User: The target is a DUF2218 domain-containing protein from Acinetobacter: MSHTSQLIIETDNAEIIVKKLVNHWRHKMEITQQDNVSTIPFSETAHATLEFQATQLIATLHTEQAEDLDRLQNVVLVHLNRMAKQEFADNWQKVTA

The starting minibinder is: GYTEEEINDMVYLSVKRNLRYIYRKNGGRISESEIKKVIRKVFKKHAPDVEVLDIDVYVDGGFVEATVYVIDPDGEYLEVLLVMNLDPYDEY

A model of the two together, with the target as the first chain:
Amino acid sequence: MSHTSQLIIETDNAEIIVKKLVNHWRHKMEITQQDNVSTIPFSETAHATLEFQATQLIATLHTEQAEDLDRLQNVVLVHLNRMAKQEFADNWQKVTA
Amino acid sequence: GYTEEEINDMVYLSVKRNLRYIYRKNGGRISESEIKKVIRKVFKKHAPDVEVLDIDVYVDGGFVEATVYVIDPDGEYLEVLLVMNLDPYDEY
């Protein structure tokens, strides 16, 4: 019973936004990075991936508990807004089979 | 020389600890001037072979973003990015 959602942000600044997030979170948890994807392990049962591209930042959030999904969606968006110094739209889309 | 990440690791905890102290003592406030002074002091103590050229600070409440412009001991220019939240109740 897993829950996945995705937020796609149109930005030319995806790489620096992810760099700021990684610099912040790597002192709180063990971040793994491969190519343009960073994995943020909020807990043993919840993680996000942050992928930077030339014109997009793609955040994907995976949780085992449904109640964690809404809470962590807000955590991720608030931090994206903070690092980008702007407010992105809350357009999380659930990923279905 | 050093990488940005190595310099970051040398100074981060001491910077965060000192800034949190000032932030709490000031009743949940801290200025750019106070942040820059702490960063210069911590670099002098924990990264003395790294020369600090300048510091740009963004602060919003307890959120701090500092870019520290440095020369490492091999003469290489680096930008050290310190990002932290000073609020004691911030889980993330």
């Amino acid at each position: 019973m897993s829950h996945t959602s995705q937020l796609i942000i149109e930005t030319d600044n995806a790489e620096i936004i992810v760099k700021k997030l990684v610099n912040h979170w790597r002192h709180k948890m063990e971040i793994t990075q491969q190519d343009n994807v960073s994995t943020i392990p909020f807990s043993e049962t919840a993680h996000a991936t942050l992928e930077f591209q030339a014109t997009q930042l793609i955040a994907t959030l995976h949780t085992e508990q449904a109640e964690d999904l809404d809470r962590l969606q807000n955590v991720v968006l608030v931090h994206l807004n903070r690092m980008a110094k702007q407010e992105f739209a809350d357009n999380w889309q659930k990923v279905t089979a | 020389g050093y990488t940005e990440e190595e310099i970051n690791d040398m100074v981060y905890l001491s910077v965060k600890r000192n800034l949190r102290y000032i932030y709490r003592k000031n009743g949940g406030r801290i200025s750019e001037s106070e942040i820059k002074k702490v960063i210069r002091k911590v670099f002098k103590k924990h990264a003395p072979d790294v020369e600090v050229l300048d510091i740009d600070v963004y602060v919003d409440g307890g959120f701090v973003e500092a870019t520290v412009y440095v020369i490492d001991p091999d003469g290489e220019y680096l930008e050290v990015l310190l990002v932290m939240n000073l609020d004691p109740y911030d889980e993330y």

Where do they meet?

Expert: On a largely helical, positively charged surface around target residues 19–28 and 71–85. The binder contributes its first helix, three strands and terminal Y92. All structures and effects here come from computation, not experiment. Each design edits the template, the best design so far.

User: What about E to L at position 4, Y to F at 12 and K to A at 16? E4 grazes target N23, Y12 rests on H27, and K16 lies near K28.

Expert: Predicted binding is reduced. F12 still meets target H27, while L4 and A16 make no steady contact. Binder D90 gains a salt bridge to target R82, so the contacts don't explain the loss.

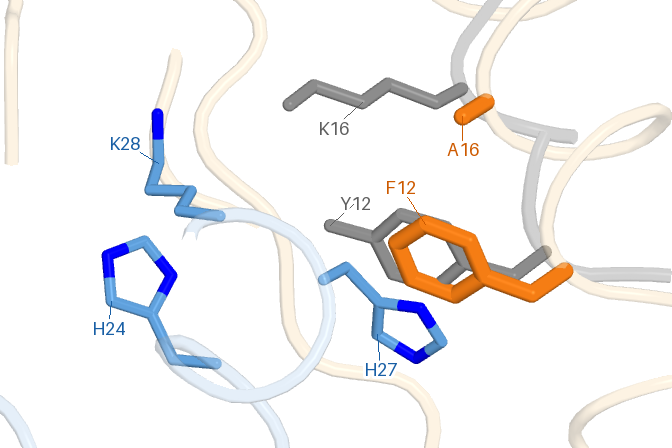
Y to F at position 12 and K to A at 16 near target H27 and K28, with old side chains gray, new ones orange and target residues blue. Here and below, any dashes link polar atoms that lie close in one sampled model; the description keeps to bonds found in a majority of the models.

User: And N to Y at position 8 with V to Y at 83? N8 hydrogen-bonds to target N23, R26 and H27; V83 lies against N23, H24 and M83.

Expert: Computed binding goes down sharply, and the binder's placement becomes uncertain. Either ring may crowd a site fitted to a small side chain.

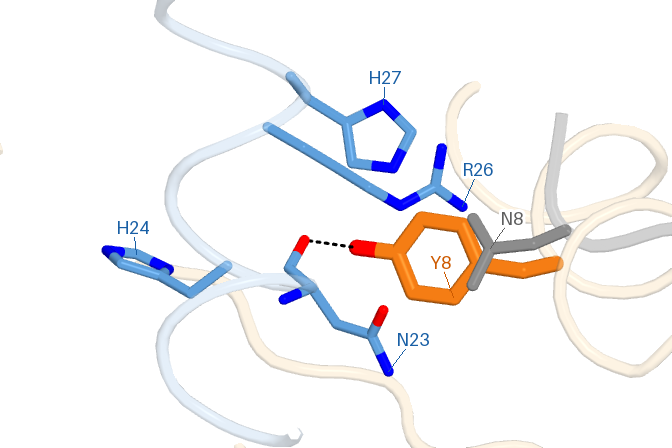
N to Y at position 8 beside target N23, H24, R26 and H27.

User: N to D at position 8 and Y to K at 92? Y92 nestles against target M29, F42, L72 and V75, its backbone hydrogen-bonding to H24, W25 and H79.

Expert: This is predicted to destabilize the complex severely, leaving no reliable arrangement. Lysine probably suits that hydrophobic pocket poorly, and aspartate lacks asparagine's hydrogen-bond donor.

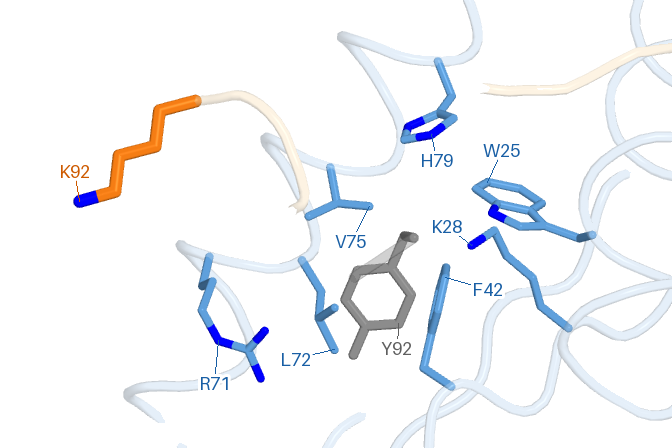
Y to K at position 92, overlaid on the template's pose near target F42, L72 and V75.

User: K to L at position 16 and N to T at 85? K16 neighbors the like-charged target K28; N85 brushes H24 and R82.

Expert: The design is predicted to bind more tightly and becomes the template. T85 settles against target H24. Binder E4 pairs with target K19, and the backbones of L81 and V83 bond to target N23, which N8 releases. Closer packing may help; charge relief alone is a doubtful explanation, since A16 also offered it.

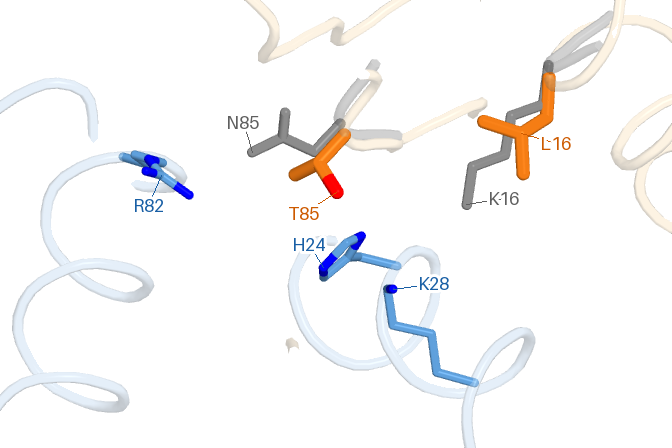
N to T at position 85 and K to L at 16 near target H24, K28 and R82.

User: N to H at position 8 and L to Q at 81? N8 bonds to target R26 and H27; L81 covers K20 and N23.

Expert: It underperforms badly in silico, with no dependable binding mode. Histidine may upset the hydrogen-bond geometry, and glutamine gives up a nonpolar surface.

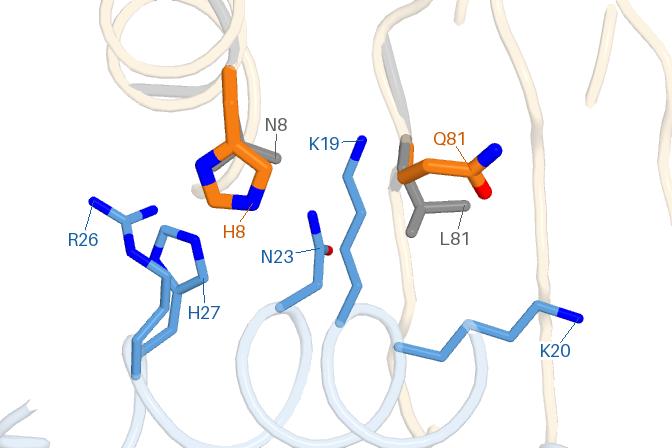
L to Q at position 81 and N to H at 8, overlaid on the template's pose near target K20, N23, R26 and H27.

User: Y to K at position 12, which contacts target H27, and L to E at 81, against K20 and N23?

Expert: Predicted binding is greatly reduced, and no clear pose emerges. Both edits trade packing surface for charge, which nearby target lysines apparently don't compensate for.

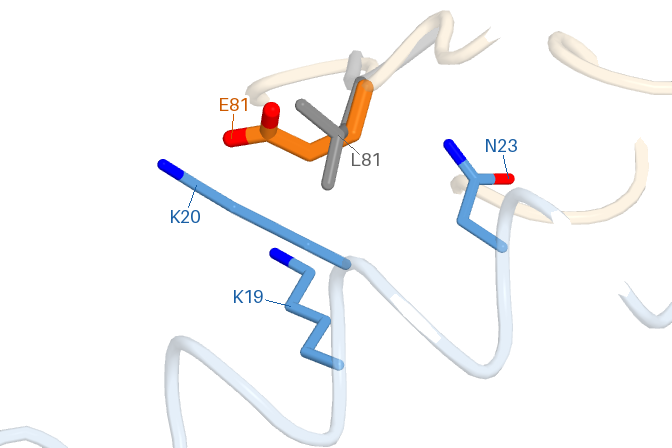
L to E at position 81 beside target K19, K20 and N23.

User: E to H at position 65 and L to I at 82? E65 salt-bridges target K20 and K85; L82 skims N23.

Expert: Computed binding goes down steeply. H65 still touches target K20, but both salt bridges vanish, the likeliest cause. I82 skims target N23 as before, while neighboring L81 and V83 lose some packing.

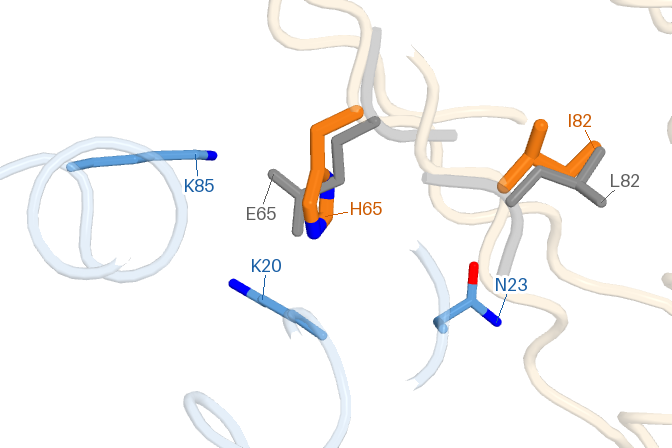
E to H at position 65 and L to I at 82 near target K20, N23 and K85.

User: L to P at position 13 and E to P at 91? L13 has no steady target contact; E91 salt-bridges target R71.

Expert: The pair is predicted to stabilize the complex and is carried forward. Binder Y92 now hydrogen-bonds to target R71, D90's backbone to K28, and N8 again to N23. The salt bridges from binder positions 4 and 91 go, as does Y92's contact with target M29. P91 may usefully stiffen the tail, though its effect can't be separated from P13's.

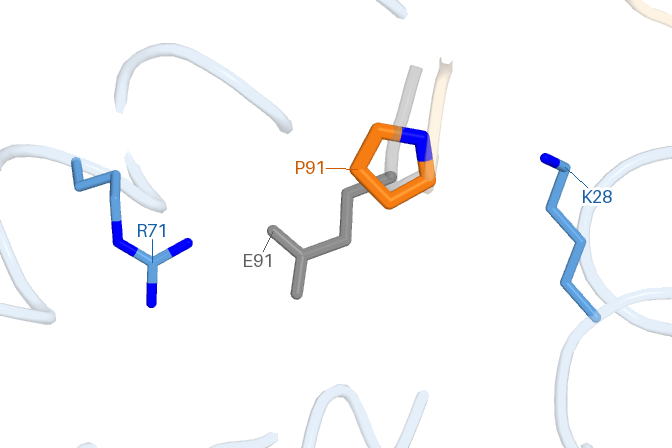
E to P at position 91 near target K28 and R71.

User: Y to H at position 12, on target H27, and V to F at 83, against N23, H24 and M83?

Expert: It is predicted to bind much more weakly. Both keep their partners and F83 also touches target K20, but binder E65 loses its hold on that lysine. The larger ring may disturb this pairing.

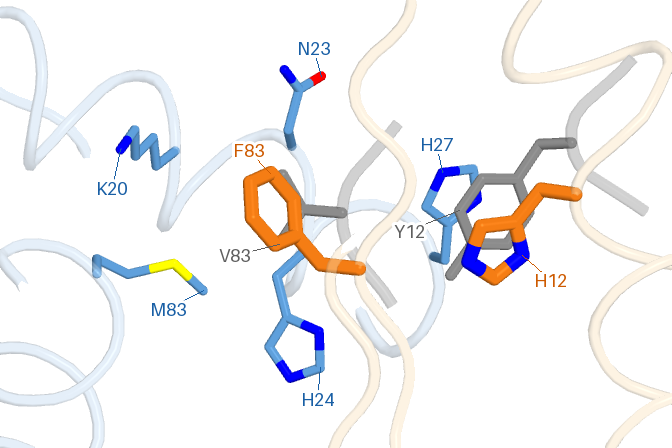
V to F at position 83 and Y to H at 12 near target K20, H24, H27 and M83.

User: Y to F at position 12, P to G at 48 and L to F at 82? Only Y12 has a steady target contact, H27.

Expert: Predicted binding is improved, so all three join the template. F12 stays on target H27, F82 grazes N23, and E4 regains K19 while N8 loses N23. The hydroxyl at 12 seems dispensable, but F12 also appeared in a losing design, and the gain's source is unclear.

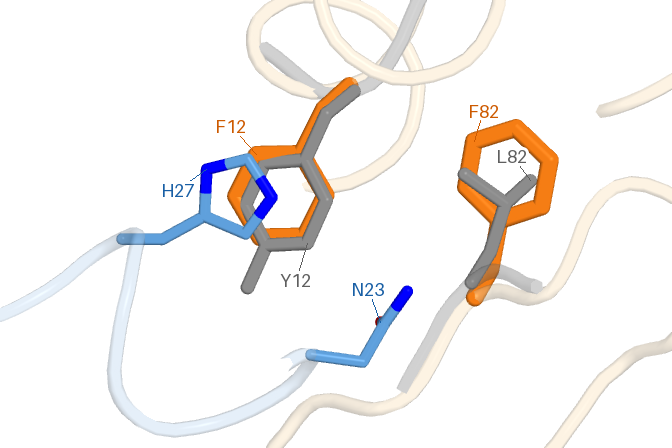
Y to F at position 12 and L to F at 82 near target N23 and H27.

User: F to W at position 12, L to F at 81 and P to L at 91? F12 meets target H27, L81 spans K19, K20 and N23, and P91 brushes K28.

Expert: This strongly underperforms in silico. F81 reaches target I16 but loses both its packing and its backbone bond with N23. Binder E4 and T85 lose their contacts too. Added bulk may shift the strand.

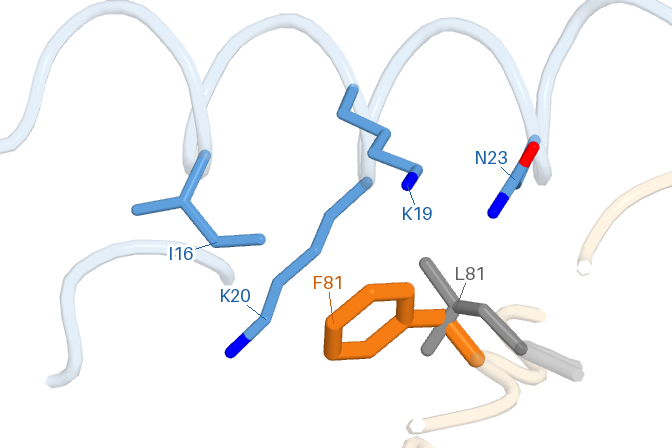
L to F at position 81 near target I16, K19, K20 and N23.

User: Y to W at position 23 and H to E at 46? Neither steadily touches the target.

Expert: Computed binding goes up, making this the template. Neither new residue contacts the target steadily either. Effects on the binder's fold or overall charge are possible, but the interface offers no explanation.

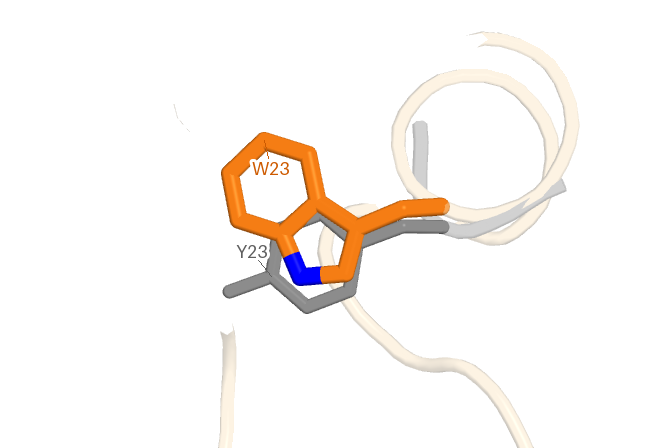
Y to W at position 23, with no target residue close enough to show.

User: F to L at position 12, on target H27, and F to Q at 82, just reaching N23?

Expert: The design is predicted to bind far more weakly. L12 keeps target H27 and Q82 drifts from N23, while binder E5 and N8 both lose target R26. The rings may help position the first helix.

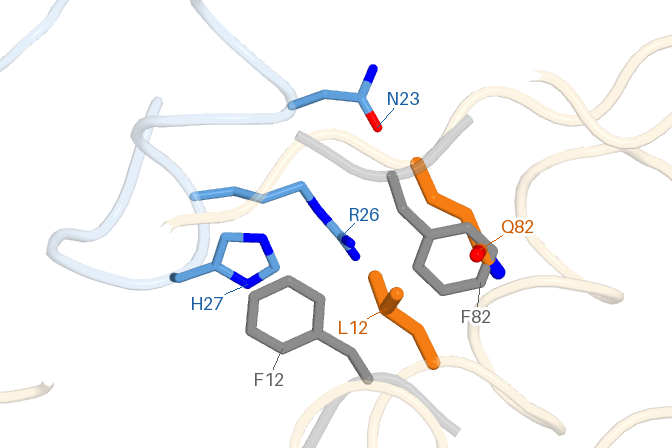
F to L at position 12 and F to Q at 82 near target N23, R26 and H27.

User: V to I at position 83 and Y to D at 92? V83 contacts target K20, N23, H24 and M83; Y92 occupies the pocket by F42, L72 and V75.

Expert: Predicted binding is drastically reduced, with no trustworthy pose. Aspartate probably cannot replace the ring's packing, though the larger isoleucine may contribute.

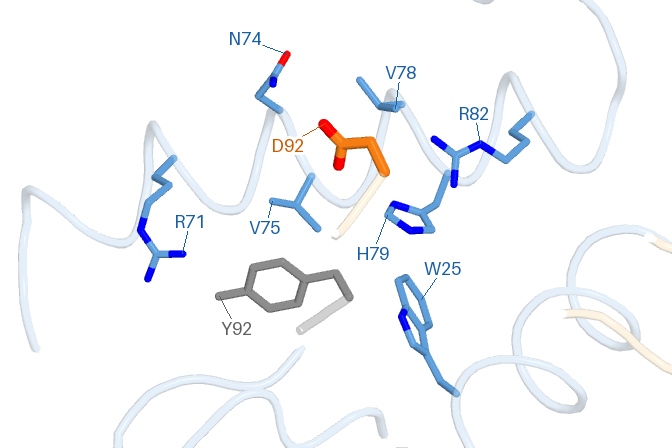
Y to D at position 92, overlaid on the template's pose near target W25, R71, V75 and H79.

User: F to Q at position 63, which lies on target R82 and M83, and Y to S at 92, in the pocket?

Expert: These are predicted to destabilize the complex greatly, and its geometry is unresolved. Two aromatic contacts are probably lost at once.

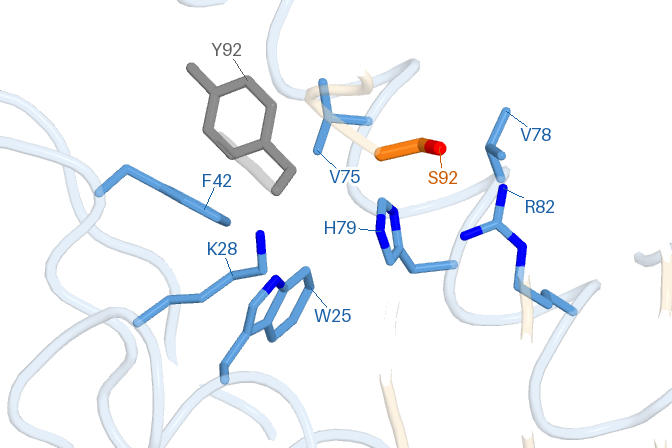
Y to S at position 92, overlaid on the template's pose near target W25, F42 and V75.

User: T to Q at position 85, against target H24, and Y to T at 92, in the pocket?

Expert: Computed binding goes down heavily, without a convincing fit. Threonine is likely too short to fill the pocket, and glutamine may be too long beside target H24.

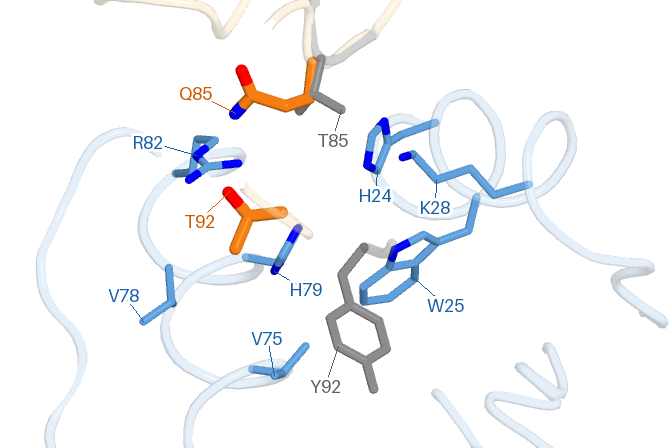
Y to T at position 92 and T to Q at 85, overlaid on the template's pose near target H24, W25 and V75.

User: Y to Q at position 58, F to L at 63 and V to L at 83? Y58 rests on target K85, F63 on R82 and M83, and V83 around N23 and H24.

Expert: It underperforms by a wide margin in silico and cannot be placed reliably. Removing two rings and enlarging the valine may spoil the sheet's fit.

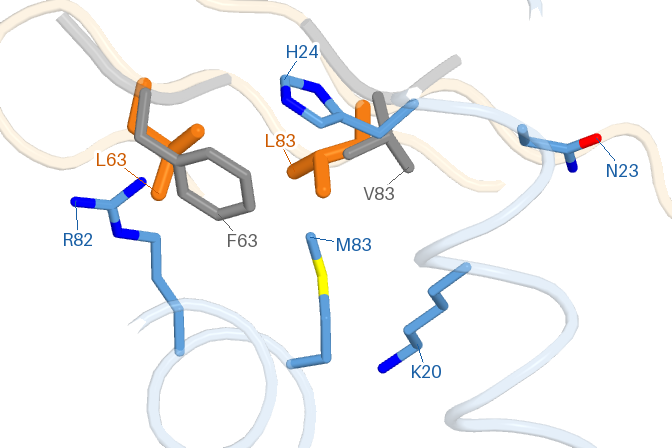
V to L at position 83 and F to L at 63 near target N23, H24, R82 and M83.

User: Which design is best overall?

Expert: The template that gained W23 and E46, which also carries F12, P13, L16, G48, F82, T85 and P91. It is predicted to bind much more tightly than the start, with a confidently modelled interface: GYTEEEINDMVFPSVLRNLRYIWRKNGGRISESEIKKVIRKVFKKEAGDVEVLDIDVYVDGGFVEATVYVIDPDGEYLEVLFVMTLDPYDPY

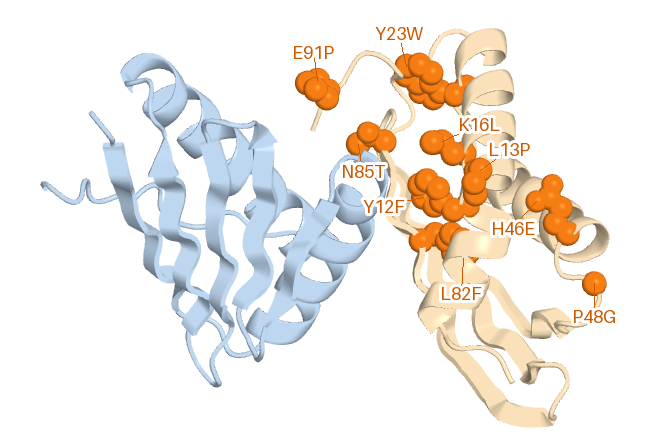
The final complex, target pale blue and binder pale orange, with changed side chains as orange spheres.

User: What does this target want from a binder?

Expert: The predictions favor an aromatic anchor, binder Y92, against target F42, L72 and V75. On the sheet, they favor L81 and compact V83 along target K19 to H24, with backbone bonds to N23, plus small T85 on H24 and rings at 58 and 63 against target K85, R82 and M83. On the helix, they favor N8 bonding to target R26 and H27, and F or Y at 12 on H27. Acidic partners suit the basic surface: binder E65 for target K20 and K85, E5 and D9 for R26, and E4 for K19.

They disfavor small or charged residues at binder position 92, extra bulk at 83, polar or larger residues at 81, replacing N8, and losing the charge at 65. Since edits always come in groups, each single-position preference remains an inference.